Q: The target is a CENP-V/GFA domain-containing protein from Pseudomonadota: MSEKFTAHGKCLCGAVTFTAAAVVKEIGACHCSMCRTWSGGPFLGLDCGTQVTFIGDVSSFSSSDWAERGFCPHCGTHLFYKLIGNQTFIMPVGLFDAQTDLVFDHQIFIDEKPSYYSFKQTTPTMTGAEVFAALAPKE

The starting binder is a nanobody: QLQLVESGGGLVQAGGSLRLSCTASGSVSINGWFRQGPGKEREFVAYIYSYDGKTYYADSVKGRFTISRDNAKNTLYLQMNSLKSEDTAVYYCAAYLDGYTKEAVWGKGTRVTVSS

In silico complex, binder last:
């Protein structure tokens, strides 16, 4: 079972601060074109569940019918990718103040990764097709 | 409630062709095809990325099946050529496919039967 922990962070300018009560320590990298457009590189995210509290103004952009992406309106720091259906936050790993025991665990949409970068770490990877296959109902 | 509806299934001889269509009752990106054969689990068939149109296929269908979209009609297609008996299945379209969602929306399915 994945261990969860409480963590804190802020945007670059400090106008937005947050507390995430149940952060999963496994870092995932998403190489899809939408995430690379949003992040300026692969999106390195942590699953923060639903228990995230923000202080300060947060702006959002509906990036799809099922998700929105939040940011600080003052400095533009990207704060989250949020699934609308269950309100789960996926948050950039670089936002967090105390980063102990984080593990670079996996990469998704590896078939969309451009050739000009690669991570040195060996991790499990999934293509977009494999990600979607995992969403199919079992049984 | 959002509903996805597949059409175009039917009985076809091996080597034949069918074209499946999928529409939605609301404004949603429909991106993937799956199938479930008799006594088998639902498996991935094809996916098309809405942002740039890049396509992905299961190895078992590469070169025979083509996924496409008509963005103006918000309609997803699956062109199935050179059909084989192992392609017999109920075919489902899906929306809300991304790496973080656990709540993909599925259609009711359309049956394809390939006879030898």
């Amino acid at each position: 079972m994945s261990e969860k922990f409480t963590a804190h962070g802020k945007c670059l300018c400090g106008a937005v601060t947050f507390t995430a009560a149940a952060v999963v320590k496994e870092i995932g990298a998403c190489h899809c074109s939408m995430c690379r457009t949003w992040s300026g590189g692969p999106f390195l995210g942590l699953d923060c569940g639903t228990q995230v509290t923000f202080i300060g103004d947060v702006s959002s952009f509906s990036s799809s019918d099922w998700a929105e992406r939040g940011f600080c309106p003052h400095c533009g720091t990207h704060l989250f990718y949020k699934l609308i259906g269950n309100q789960t936050f996926i948050m950039p790993v670089g936002l967090f103040d105390a980063q102990t025991d984080l593990v670079f665990d996996h990469q998704i949409f590896i078939d969309e990764k451009p050739s000009y970068y690669s991570f040195k770490q060996t991790t499990p990877t999934m293509t977009g097709a494999e990600v979607f296959a995992a969403l199919a109902p079992k049984e | 409630q959002l509903q996805l509806v597949e059409s175009g299934g039917g009985l076809v001889q091996a080597g034949g062709s069918l074209r499946l269509s999928c529409t939605a009752s609301g404004s949603v990106s429909i991106n993937g095809w799956f199938r479930q054969g008799p006594g088998k689990e639902r498996e991935f068939v094809a996916y098309i990325y809405s942002y740039d149109g890049k396509t992905y296929y299961a190895d078992s269908v590469k070169g025979r099946f083509t996924i496409s979209r008509d963005n103006a009609k918000n309609t997803l297609y699956l062109q199935m050529n050179s059909l084989k008996s192992e392609d017999t299945a109920v075919y489902y379209c899906a929306a809300y496919l991304d790496g973080y969602t656990k709540e993909a929306v599925w259609g009711k399915g359309t049956r394809v039967t390939v006879s030898s």

Where do they meet?

A: The site includes the target's loop at D65 and W66, a strand surface bearing Y81, L83 and I90, and a largely nonpolar stretch from G128 to P137. Target M34 and E112 also take part. Numbering is sequential along each chain and follows no antibody scheme. The structures and binding effects described here, however plausible, are predicted rather than measured.

Q: Call the best design so far the template, and build each variant on it. What does the binder edit D98M do?

A: Computed binding goes down sharply. Binder D98 hydrogen-bonds to target W66 and Y81, whereas the methionine variant cannot be placed reliably on the target. Losing the carboxylate that accepts those bonds is a likely cause.

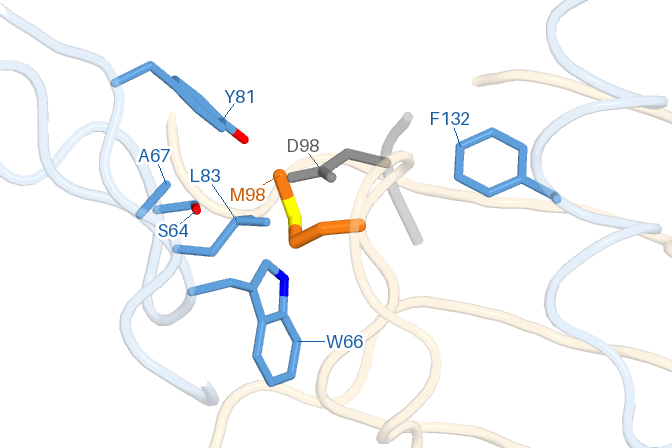
D98M is shown near target W66, Y81 and L83, with the old side chain gray, the new one orange and target residues blue. The close-ups each come from a single predicted structure, whose polar contacts are dashed; a bond that most other predictions lack is treated as absent in the text.

Q: What about Y47W?

A: It is inferior by the score. Binder Y47 rests against target F132, and with tryptophan the binding arrangement becomes uncertain. The larger ring may not fit there.

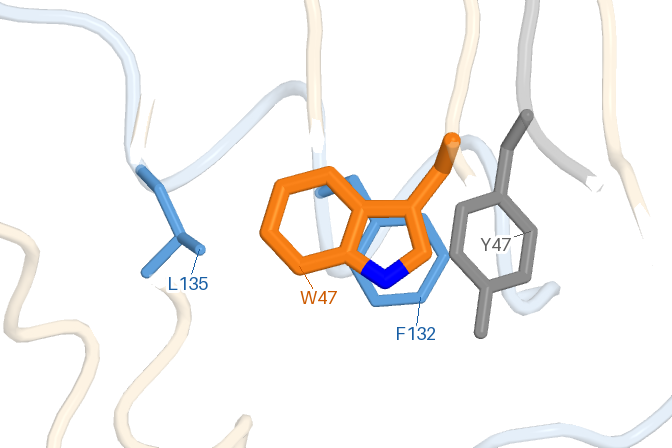
Y47W is shown with target F132 and L135.

Q: And Y49R?

A: Computed binding goes up greatly, making this the template. The tyrosine lies against target M34. Arginine keeps that contact and adds a hydrogen bond to target S33 and a salt bridge with E112. Its long stem and charged tip seem to suit a nonpolar patch beside an acid, outweighing the contacts lost between binder F34 and target F132 and between binder W106 and target A136.

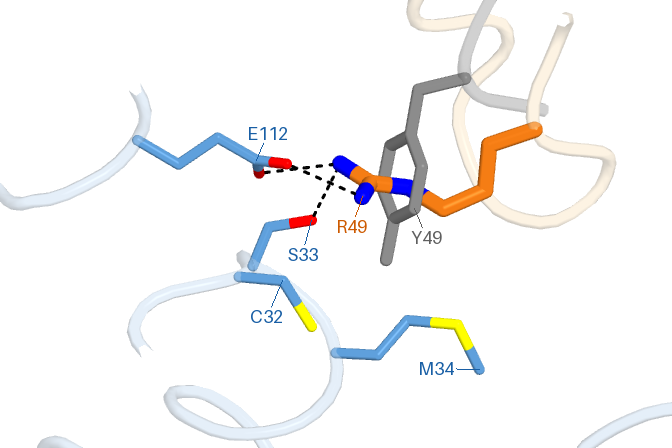
Y49R is shown with target S33, M34 and E112.

Q: How does Y56F+T101G fare?

A: The pair is superior by the score and is carried forward. Binder position 56 loses its hydrogen bond to target E112, but the ring stays against F109, G128 and F132. Binder T101 only grazes target W66, L83 and L135, and glycine still grazes the latter two. Elsewhere, binder D98 settles against target Y81 and L83, while binder D52 comes near the similarly charged target E112. Glycine may help the loop settle, but neither edit can be credited alone.

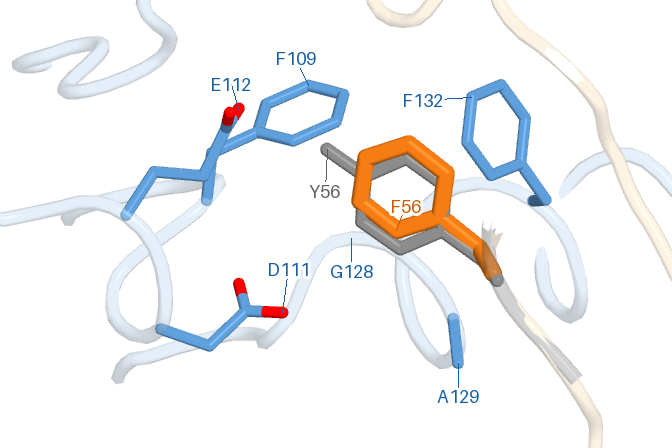
Y56F is shown with target F109, E112, G128 and F132.

Q: What happens with V28K+D52T?

A: That variant is far inferior by the score. In the template, binder V28 touches target D65, and binder D52 hydrogen-bonds to target S33 while sitting near E112. Adding a lysine near one acid and relieving repulsion at another sounds helpful, yet no dependable complex emerges. Either edit could be responsible.

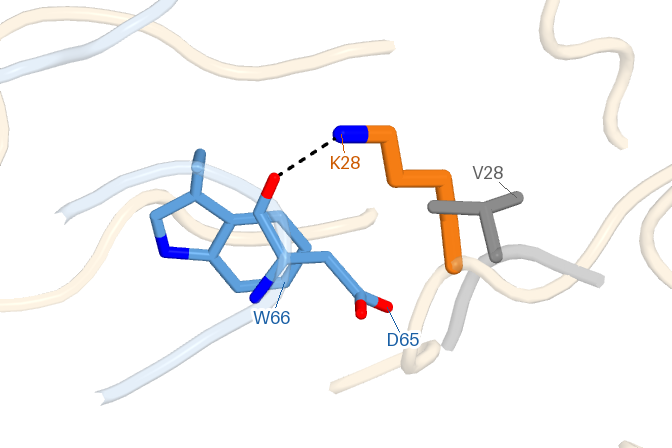
V28K is shown with target D65 and W66.

Q: And D98I?

A: Computed binding goes down steeply. Binder D98 now nestles among target W66, Y81 and L83, hydrogen-bonding to the first two. Isoleucine cannot make those bonds, and the variant's placement is unresolved. As with methionine, nonpolar bulk seems a poor substitute.

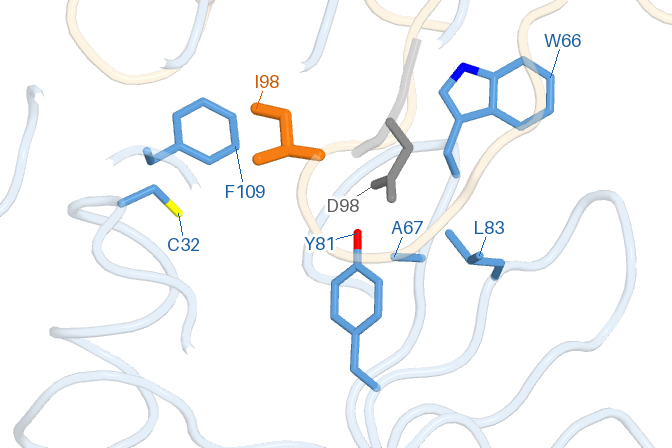
D98I is shown with target W66, Y81 and L83.

Q: What does R49I do?

A: By the score, it is much inferior. Binder R49 engages target S33, M34 and E112, while the isoleucine variant has no trustworthy fit. A short nonpolar side chain offers neither the hydrogen bond nor the salt bridge, which probably explains the loss.

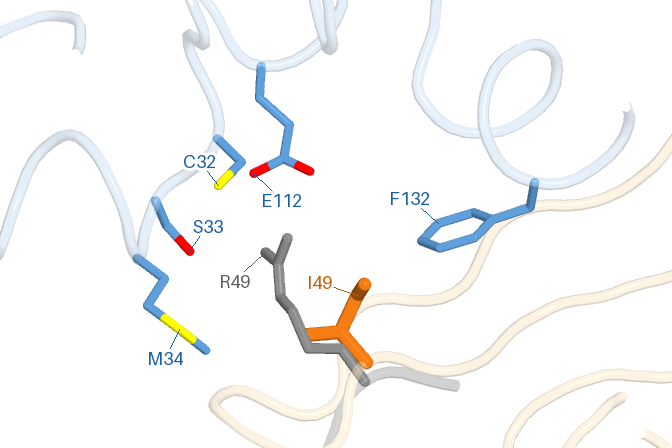
R49I is shown with target S33, M34 and E112.

Q: How about G99F?

A: Computed binding goes up, and F99 joins the template. Glycine only brushes target V131, whereas phenylalanine sits against both I108 and V131. The ring appears to cover a hydrophobic patch, taking over the I108 contact that binder Y100 gives up.

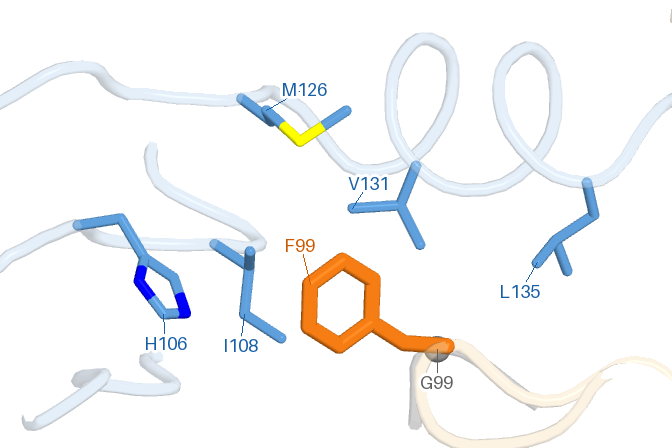
G99F is shown with target I108, M126 and V131.

Q: What comes of F56Y+Y100P?

A: It is far inferior by the score. Binder F56 meets target F109, G128 and F132, and binder Y100 covers target Y81, L83 and I90. The variant's contacts are too uncertain to describe. Proline removes an aromatic ring and constrains the backbone, so it is the likelier culprit, though its effect is not isolated.

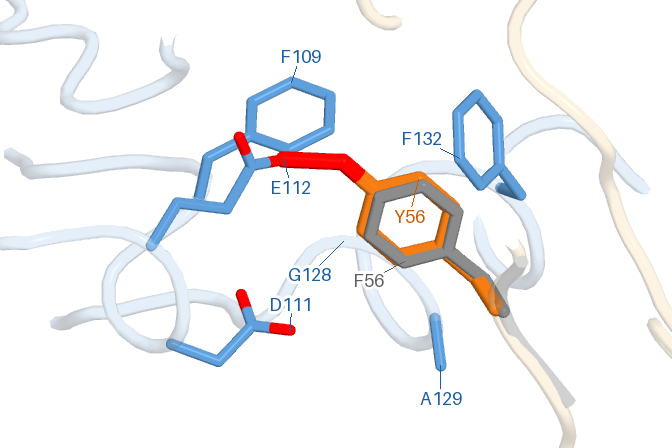
F56Y is shown with target F109, E112, G128 and F132.

Q: And E103L?

A: Computed binding goes down a long way. Binder E103 only skims target L83, G85 and N86, and leucine makes no consistent contact, so the local contacts do not explain this. Elsewhere, binder D98 loses its hydrogen bond and packing with target W66, and binder R49 leaves target M34. Binder F56 gains target A129 and binder F99 gains target F109, suggesting a shifted fit.

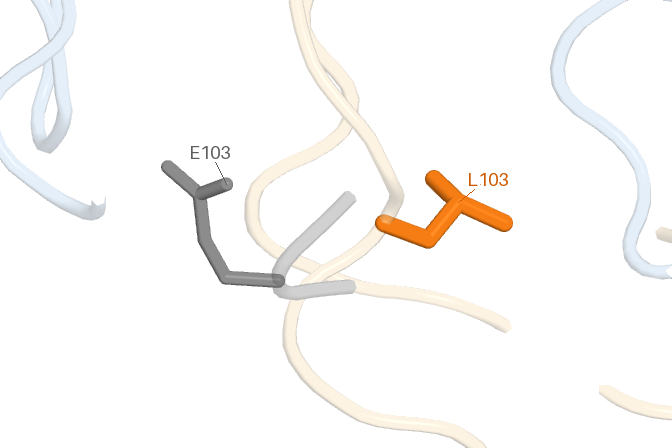
E103L is shown with the old binder laid onto the new pose and no target residue close enough to draw.

Q: What about D98K+G101D?

A: The score ranks it far inferior. Lysine reverses the charge of binder D98, the partner of target W66 and Y81, while aspartate adds a charge where binder G101 lightly meets target L83 and L135. No reliable arrangement results. This fits the other edits at 98, but G101D may contribute.

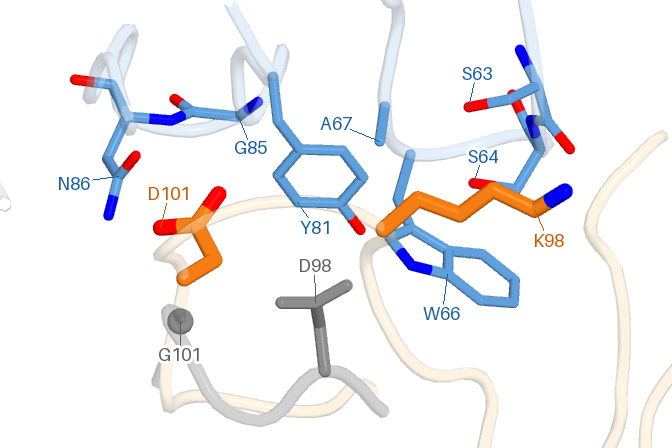
D98K+G101D is laid onto the earlier design's pose, with target W66, Y81, G85 and N86.

Q: How does N31F+F99M compare?

A: Computed binding goes down heavily. Binder N31 has only a glancing contact with target W66, and binder F99 lies on target I108 and V131. Where the variant sits is unclear. Crowding at 31, loss of the flat ring at 99, or both could account for it.

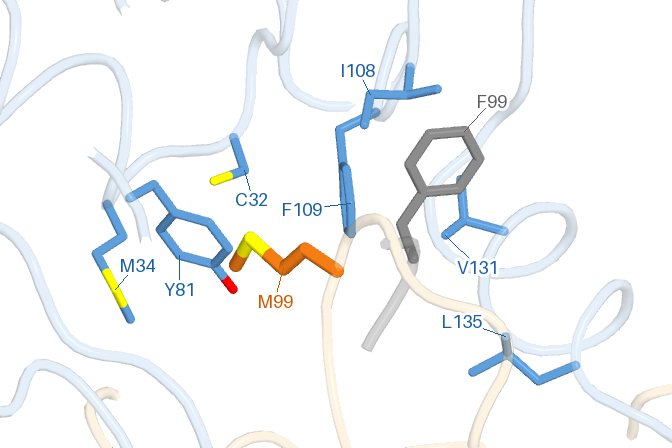
F99M is shown with target I108, F109 and V131.

Q: What does Y96R give?

A: A variant far inferior by the score. Binder Y96 leans on target D65 and W66. Arginine keeps only W66 and forms no salt bridge with D65. Binder V28 also loses target D65, binder R49 loses target M34, and binder D52 is no longer close to target E112. The tyrosine's shape seems more useful here than an opposite charge.

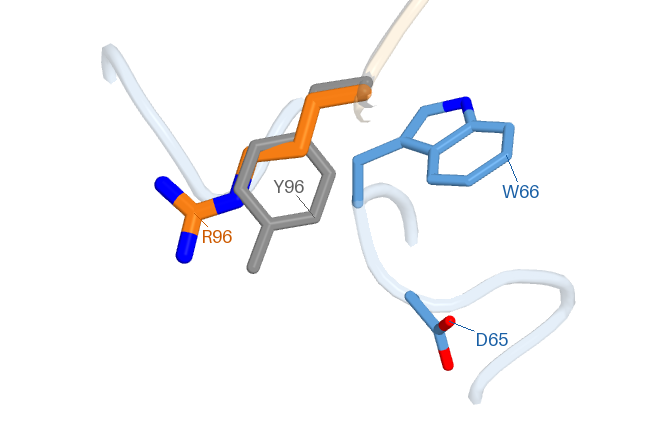
Y96R is shown with target D65 and W66.

Q: And N31Y?

A: Computed binding goes down markedly. Binder N31 scarcely reaches target W66, yet tyrosine leaves the whole complex in doubt. Both variants with a ring at 31 fare badly, which suggests there is little room.

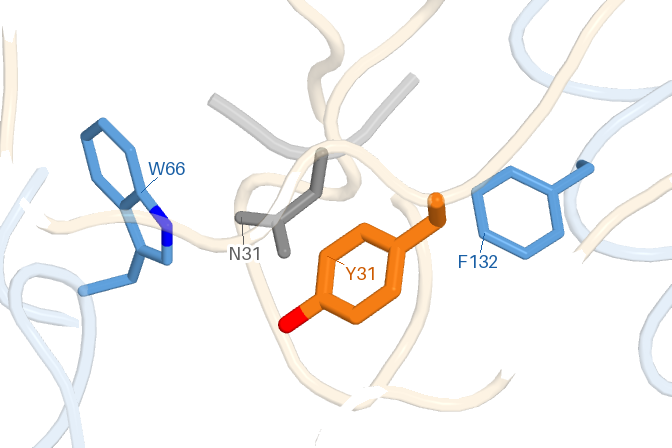
N31Y is shown with target W66 and F132.

Q: How about Y96T?

A: It is inferior by the score, by a wide margin. Threonine, like arginine, retains target W66 but loses D65. Binder F99 gains target F109, but binder R49 and L97 lose target M34 and L135, respectively. The tyrosine ring may help seat the wider interface.

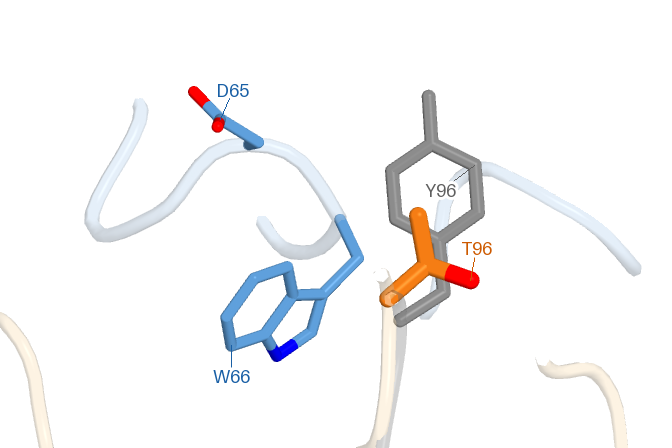
Y96T is shown with target D65 and W66.

Q: Which design comes out best?

A: The one carrying Y49R+Y56F+G99F+T101G. It is far superior to the start by the score, and its interface is predicted with confidence.

Its sequence is: QLQLVESGGGLVQAGGSLRLSCTASGSVSINGWFRQGPGKEREFVAYIRSYDGKTFYADSVKGRFTISRDNAKNTLYLQMNSLKSEDTAVYYCAAYLDFYGKEAVWGKGTRVTVSS

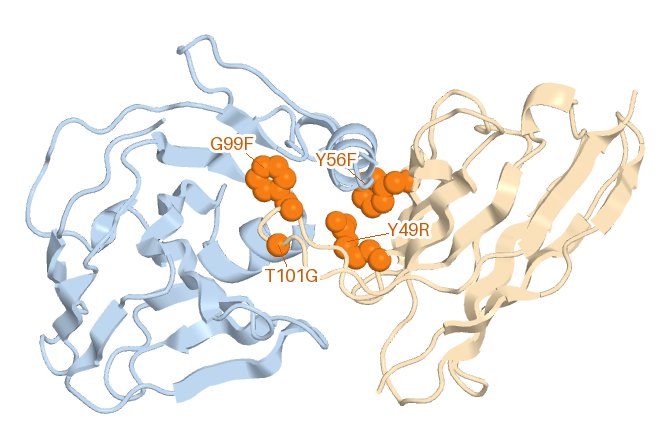
The whole final complex shows the target in pale blue and the binder in pale orange, with side chains that differ from the start as orange spheres.

Q: So what does this target want from a binder?

A: The predictions favor two polar anchors on the binder: arginine at 49 for target S33, M34 and E112, and aspartate at 98 for target W66 and Y81. Around them they favor aromatic rings, with binder Y96 against target D65 and W66, and binder F99 on target I108 and V131. Binder Y47 is preferred over tryptophan beside target F132. Binder F56 on target F109 and F132, binder Y100 on the target's strands, and glycine at 101 also belong to the best design, though their evidence comes from paired edits.

They disfavor nonpolar replacements for either anchor, arginine or threonine at 96, a large ring at 31, and leucine in place of E103. Those last two positions hardly contact the target, so sparse contact does not mean a residue is free to change.